User: The target is a thiol-disulfide isomerase or thioredoxin from Roseibium, possibly just one domain of it.

Target sequence: MMGALAALGLTVSTGVEAEELGLQLTGAAGKVLALQDLAGDKPVLIHLWASWCAPCRAELPELAVFRSALPEDLQRRLLIVSVDTKPLAAVQSFLSEDLDLPDLTSLQAAPAEAGRIFRIKGYPSTVFLNADGKVTRRIDGSAPWGDEAYQSEVIRFLNGE

Starting minibinder: GISMSEFRAKLRAYLENGDPPLTPDEASREAFRIAAEEELSPEELAELKELMSRMPPDYRDALAAAFGIYPELAQ

The predicted pose of the binder on its target:
């Protein structure tokens, strides 16, 4: 504000971020991250899974293959997010030891918050979040990670196209 | 699918007997269906919160996302 006017500009905040961008994630070593910080004003794909979810486990190998083939910029914006509440180290051990996916890294989110914020209808779920933080697509259930047409759609989305 | 009353009865039986009548995956699917189809009374929500707090982690996690639309259960 100019004296009072600058305060008016600061106190009338119309720049409230999308609720989805405020979702807190837990990363390696227990680091808490906001989805906004991971997205960096760019499109993000969020894949929600759980170790207890049978169809989640069945599709992760194909997702891992697809993700590993992406350029690093796109890899870091295809987020794998577990809703298990056991320690993330145990989730990572499950991926490496039980599913033989040692190179797939997962983040973690509170299941109730992830479910509420993204309005998911089951697991697995894949959420397409555009650069403005808006959900533009959600896939309920397994996605065809091995399908070339789907892979191209994901790549175009992540590139902002 | 089963009603919310039947679902809670299955959760109570699990806590009493130790043998889950539904796998976590099945419980998750029923929970999402119930959350989409039924309005829960305050008494039902309170009981569900109590039951969920006593579940093993995988089972509790399986229920949490579906019922997270109720603020009482999001704690």
């Amino acid at each position: 504000m100019m004296g009072a006017l600058a305060a008016l500009g600061l106190t009338v905040s119309t720049g409230v971020e999308a609720e989805e961008l405020g979702l807190q994630l837990t990363g390696a070593a227990g680091k808490v991250l906001a989805l906004q910080d991971l997205a960096g004003d760019k499109p993000v794909l969020i894949h929600l899974w759980a170790s207890w979810c049978a169809p989640c486990r069945a599709e992760l190998p194909e997702l891992a293959v697809f993700r590993s083939a992406l350029p690093e910029d796109l890899q870091r914006r295809l987020l794998i997010v577990s809703v298990d509440t056991k320690p993330l180290a145990a989730v990572q051990s499950f991926l490496s030891e039980d599913l033989d996916l040692p190179d797939l890294t997962s983040l973690q989110a509170a299941p109730a918050e992830a479910g509420r914020i993204f309005r998911i209808k089951g697991y697995p779920s894949t959420v397409f979040l555009n650069a403005d933080g808006k959900v533009t697509r959600r896939i309920d259930g397994s996605a065809p990670w091995g399908d070339e047409a789907y892979q191209s759609e994901v790549i175009r989305f992540l590139n902002g196209e | 699918g089963i009603s919310m009353s039947e679902f809670r009865a299955k959760l109570r039986a699990y806590l009493e007997n130790g043998d889950p009548p539904l796998t976590p995956d099945e419980a998750s699917r029923e929970a999402f269906r119930i959350a989409a189809e039924e309005e829960l009374s305050p008494e039902e929500l309170a009981e569900l919160k109590e039951l969920m707090s006593r579940m093993p982690p995988d089972y509790r996690d399986a229920l949490a996302a579906a019922f997270g639309i109720y603020p009482e259960l999001a704690q």

Model: Every structure and outcome here is a computed prediction, not an experimental measurement.

User: The first round is S28N, in the binder's second helix, where S28 rests against the target's W52. Is that a gain or a loss for binding?

Model: A predicted gain, so N28 enters the parent sequence, the best design so far. It still touches W52, and the slightly larger amide may cover the indole ring better.

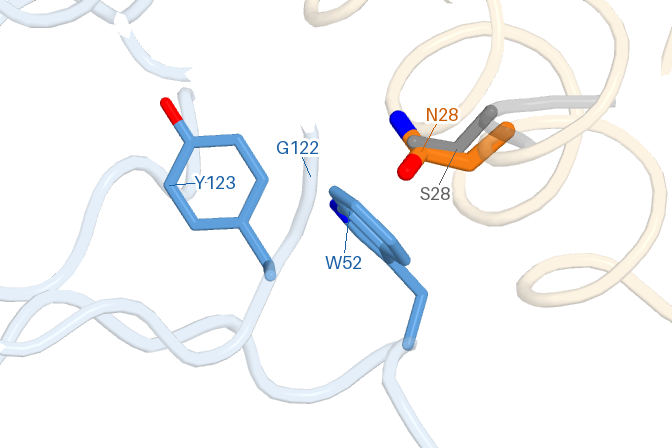
S28N near the target's W52, G122 and Y123, with the old side chain gray, the new one orange and target residues blue. Each close-up shows one of several predicted models, with close polar atoms joined by dashes; the text goes by what most predictions agree on, which may be fewer bonds.

User: The binder's loop residue G68 only grazes the target's A112. Does G68P reduce affinity?

Model: No, it raises predicted affinity, and P68 is kept. Proline lies against the target's A112 and G115. It probably supplies nonpolar surface that glycine lacks, and may also stiffen the loop.

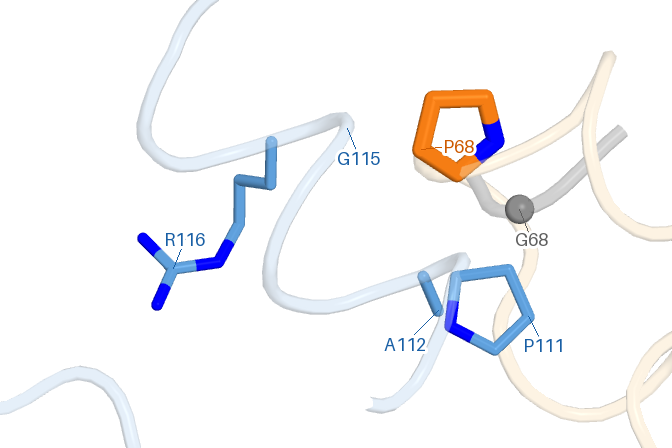
G68P with the target's P111, A112, G115 and R116.

User: True or false: P68R, replacing that proline against the target's A112 and G115, costs some binding.

Model: True, much of the predicted binding is lost, so P68 stays. Arginine keeps those contacts, reaches the target's R116 and hydrogen bonds to the backbone of G115 and I120. Bringing a positive charge next to R116 may cost more than those bonds return.

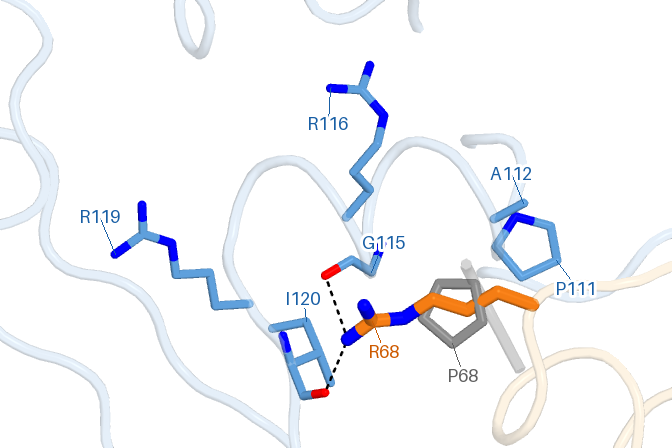
P68R with the target's A112, G115, R116 and I120.

User: A65, in the binder's fourth helix, sits against the target's W52. Is A65N a gain or a loss?

Model: A loss in the prediction, and it is dropped. N65 touches the target's W52, V83 and Y123 and hydrogen bonds to the V83 backbone. The binder's D61 gains a backbone bond to T85, but its D25 loses the target's P55 and its P68 loses A112. The larger residue seems to nudge the binder out of position.

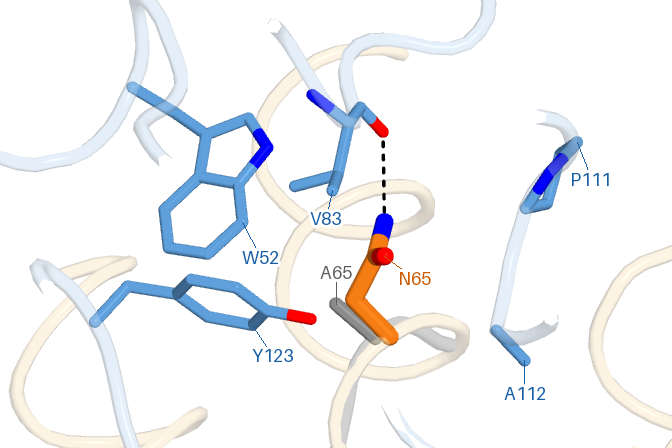
A65N with the target's W52, V83 and Y123.

User: Does A65V, at the same spot against the target's W52, reduce affinity?

Model: Yes, predicted affinity falls sharply, so A65 remains. Valine touches the target's W52, P111 and Y123, but the binder's P68 again loses A112, and its D58 approaches the target's similarly charged D84. Since polar and nonpolar replacements both do worse, space is probably the limit.

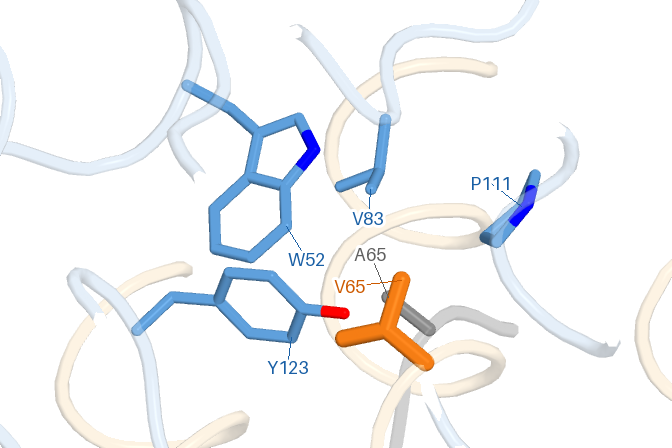
A65V with the target's W52, P111 and Y123.

User: F32, in the binder's second helix, lies along the target's I120, K121, G122 and Y123. True or false: F32Y costs binding.

Model: True, the predicted loss is large, and F32 stays. The variant cannot be placed on the target with confidence, so there are no contacts to interpret. One possibility is that the site has no room or partner for the hydroxyl.

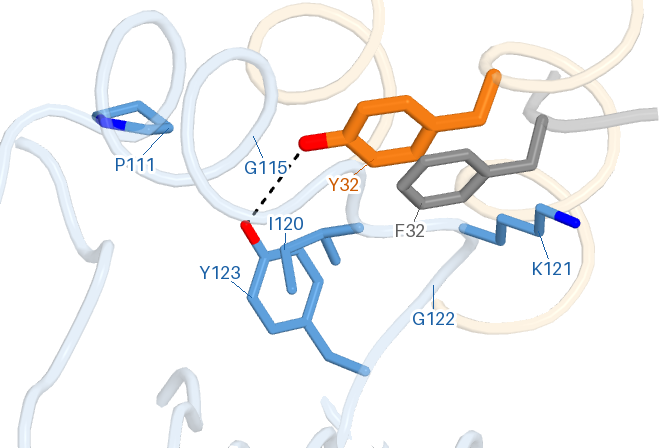
F32Y with the target's I120, K121, G122 and Y123.

User: The binder's D61, in the fourth helix, touches and hydrogen bonds to the target's T85. Is D61N a gain or a loss?

Model: Seemingly neither, as predicted binding is about level, and the parent sequence keeps D61. N61 touches the target's W52, D84 and T85, and hydrogen bonds to W52 and the backbone of V83 and T85. Meanwhile the binder's D58 nears the acidic D84 and its D25 loses P55, which may cancel any benefit.

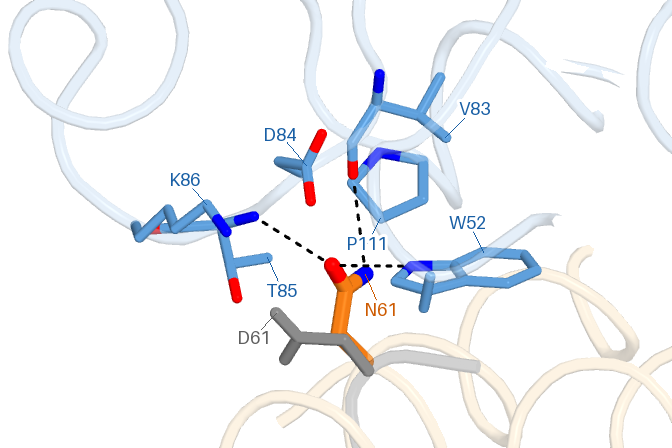
D61N with the target's W52, V83, D84 and T85.

User: The binder's N28 rests on the target's W52. Does N28Y reduce affinity?

Model: Yes, it greatly reduces modelled affinity, so N28 stays. Tyrosine reaches the target's G122 and Y123 as well as W52, but the binder's F32 loses both G122 and Y123, and its D25 loses P55. The new ring appears to crowd F32 out of its place.

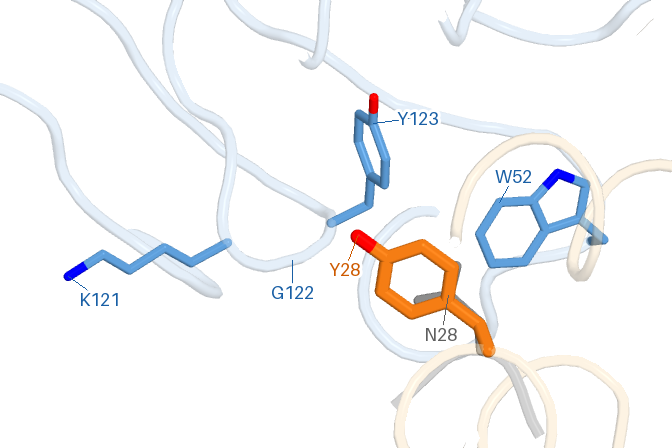
N28Y with the target's W52, G122 and Y123.

User: D19 is in a binder loop and has no consistent contact with the target. True or false: D19E costs binding.

Model: False, predicted binding is about the same, and the mutation is not carried forward. E19 makes no lasting contact either, so a longer side chain with the same charge probably matters little there.

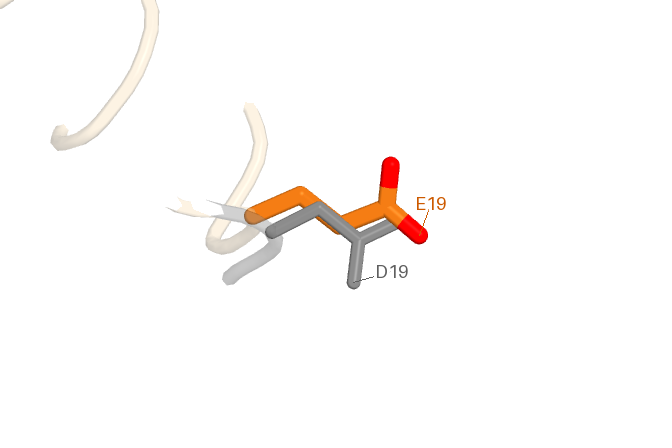
D19E, with no target residue near enough to be drawn.

User: D25, in the binder's second helix, touches the target's A54 and P55. Is D25Y a gain or a loss?

Model: A computed gain, and Y25 joins the parent sequence. It lies against the target's C53 and P55. An aromatic ring likely suits this mostly nonpolar patch better than a carboxylate, which prefers to stay in water.

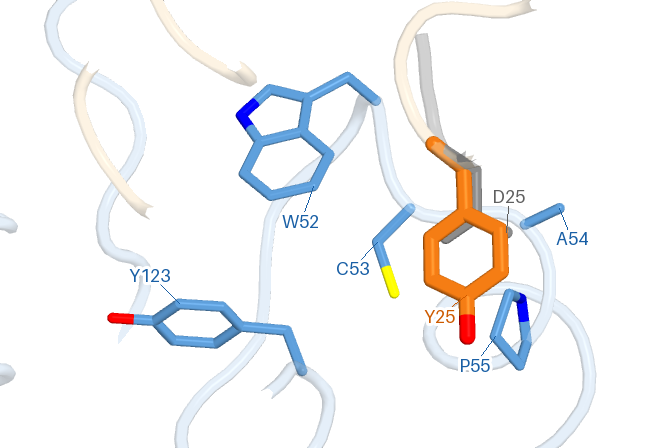
D25Y with the target's C53, A54 and P55.

User: Does F32Q, replacing the binder's ring along the target's I120 to Y123, reduce affinity?

Model: Yes, by a wide margin in the prediction, so it is discarded. Glutamine touches the target's K121 and hydrogen bonds to the G122 backbone, but gives up I120 and Y123. The binder's D61 also comes near the acidic D84. Hydrogen bonding seems a poor substitute for the ring's broad face.

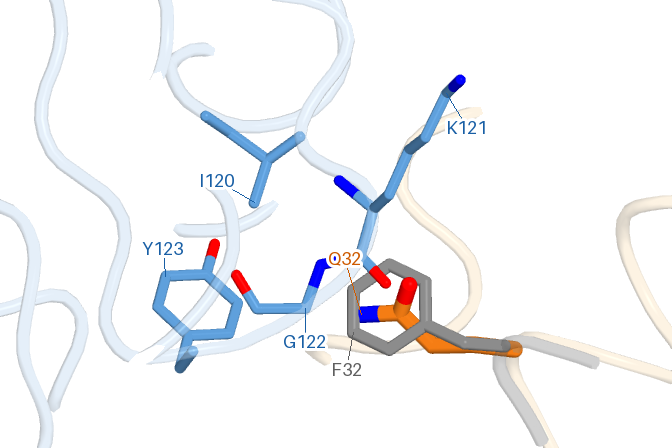
F32Q with the target's I120, K121, G122 and Y123.

User: True or false: F32I, a nonpolar replacement against that same target stretch, costs binding.

Model: True, predicted binding drops steeply, and F32 is retained. Isoleucine reaches only the target's K121. Taken with tyrosine and glutamine, this suggests the site wants a flat ring with no polar tip, and that being hydrophobic is not enough.

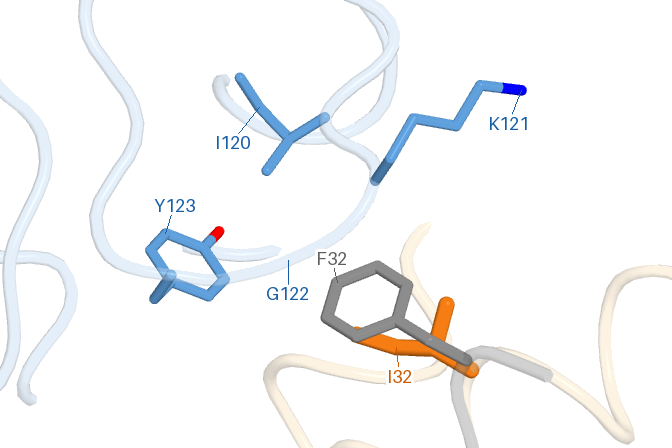
F32I with the target's I120, K121, G122 and Y123.

User: A64, in the binder's fourth helix, makes no regular contact with the target. Is A64L a gain or a loss?

Model: A predicted gain, and L64 is kept. Leucine reaches the target's P111, probably burying nonpolar surface that alanine is too short to cover. The binder's D61 also gains a hydrogen bond to the T85 backbone, though it sits close to the like charge of D84.

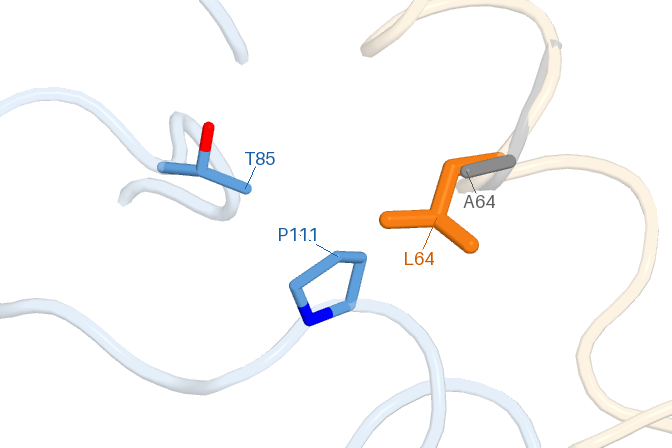
A64L with the target's T85 and P111.

User: The binder's P68 now touches the target's A112, G115 and R116. Does P68F reduce affinity?

Model: No, it leaves expected affinity roughly as is, and P68 stays. Phenylalanine touches the same residues. The binder's L64 loses P111 while its D61 moves away from D84, perhaps an even trade. This position seems to tolerate nonpolar rings of different sizes.

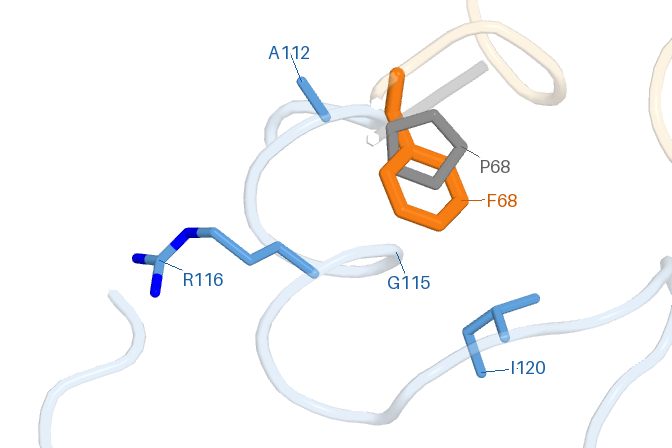
P68F with the target's A112, G115 and R116.

User: This round pairs F7L, in the binder's first helix, with P57I, in its fourth. Neither old residue touches the target consistently. True or false: the pair costs binding.

Model: False, it gains predicted binding, and both enter the parent sequence. I57 settles against the target's K86, plausibly along the nonpolar part of the lysine, while L7 makes no lasting contact. Neither mutation is tested alone, so the credit cannot be assigned to one.

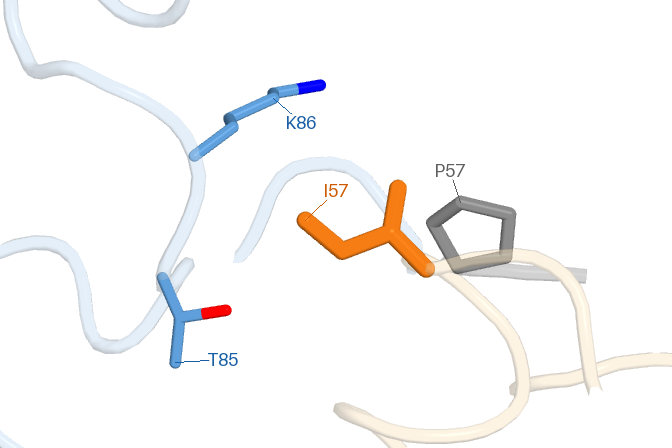
P57I with the target's T85 and K86.

User: A74, in a loop near the binder's end, just brushes the target's A112. Is A74L a gain or a loss?

Model: A modelled loss, so A74 remains. Leucine also only brushes A112, and the binder's L64 loses the target's P111. The added bulk may disturb nearby packing without making a useful contact of its own.

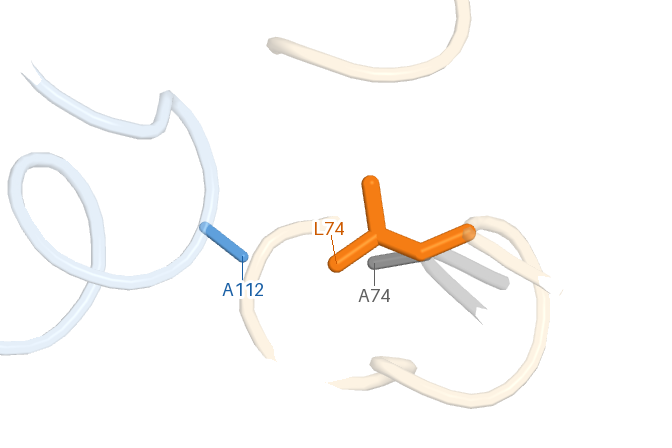
A74L with the target's A112.

User: P24, in the binder's second helix, has only a glancing contact with the target's W52. Does P24Y reduce affinity?

Model: Yes, predicted affinity is far lower, and P24 stays. Y24 rests against W52, and the binder's Y25 gains a hydrogen bond to the backbone of the target's Y123. These contacts do not explain the drop, though proline may help shape this part of the helix.

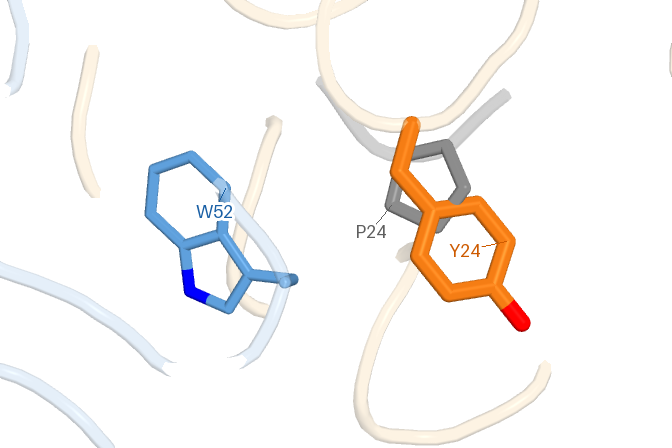
P24Y with the target's W52.

User: Which design is best overall?

Model: The one carrying F7L, D25Y, S28N, P57I, A64L and G68P. It is predicted to bind far better than the starting design, with a confidently modelled interface.

Final sequence: GISMSELRAKLRAYLENGDPPLTPYEANREAFRIAAEEELSPEELAELKELMSRMPIDYRDALLAAFPIYPELAQ

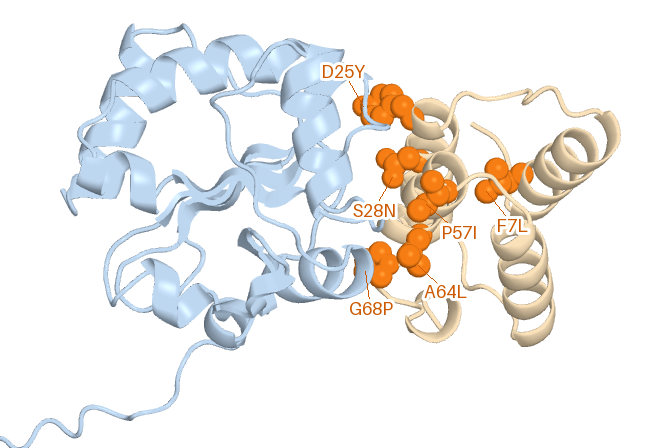
The final complex, with the target pale blue, the binder pale orange and side chains that differ from the start as orange spheres.

User: What does this target want from a binder?

Model: The predictions favor phenylalanine at binder position 32, along the target's I120 to Y123, and compact residues around the target's W52, namely N28 and A65. The binder's D58 and A62 also touch W52, while R60 and D61 hydrogen bond to T85. Asparagine does about as well at 61.

Around that core, they favor largely nonpolar side chains: the binder's Y25 on the target's C53 and P55, L64 on P111, and P68 on A112, G115 and R116, where phenylalanine is comparable. I57 on K86 may help, but is seen only alongside F7L.

They argue against replacing the binder's F32, enlarging A65, or placing tyrosine at 24 or 28, arginine at 68 or leucine at 74. Extra contacts and hydrogen bonds alone do not ensure better predicted binding, especially when existing packing is displaced.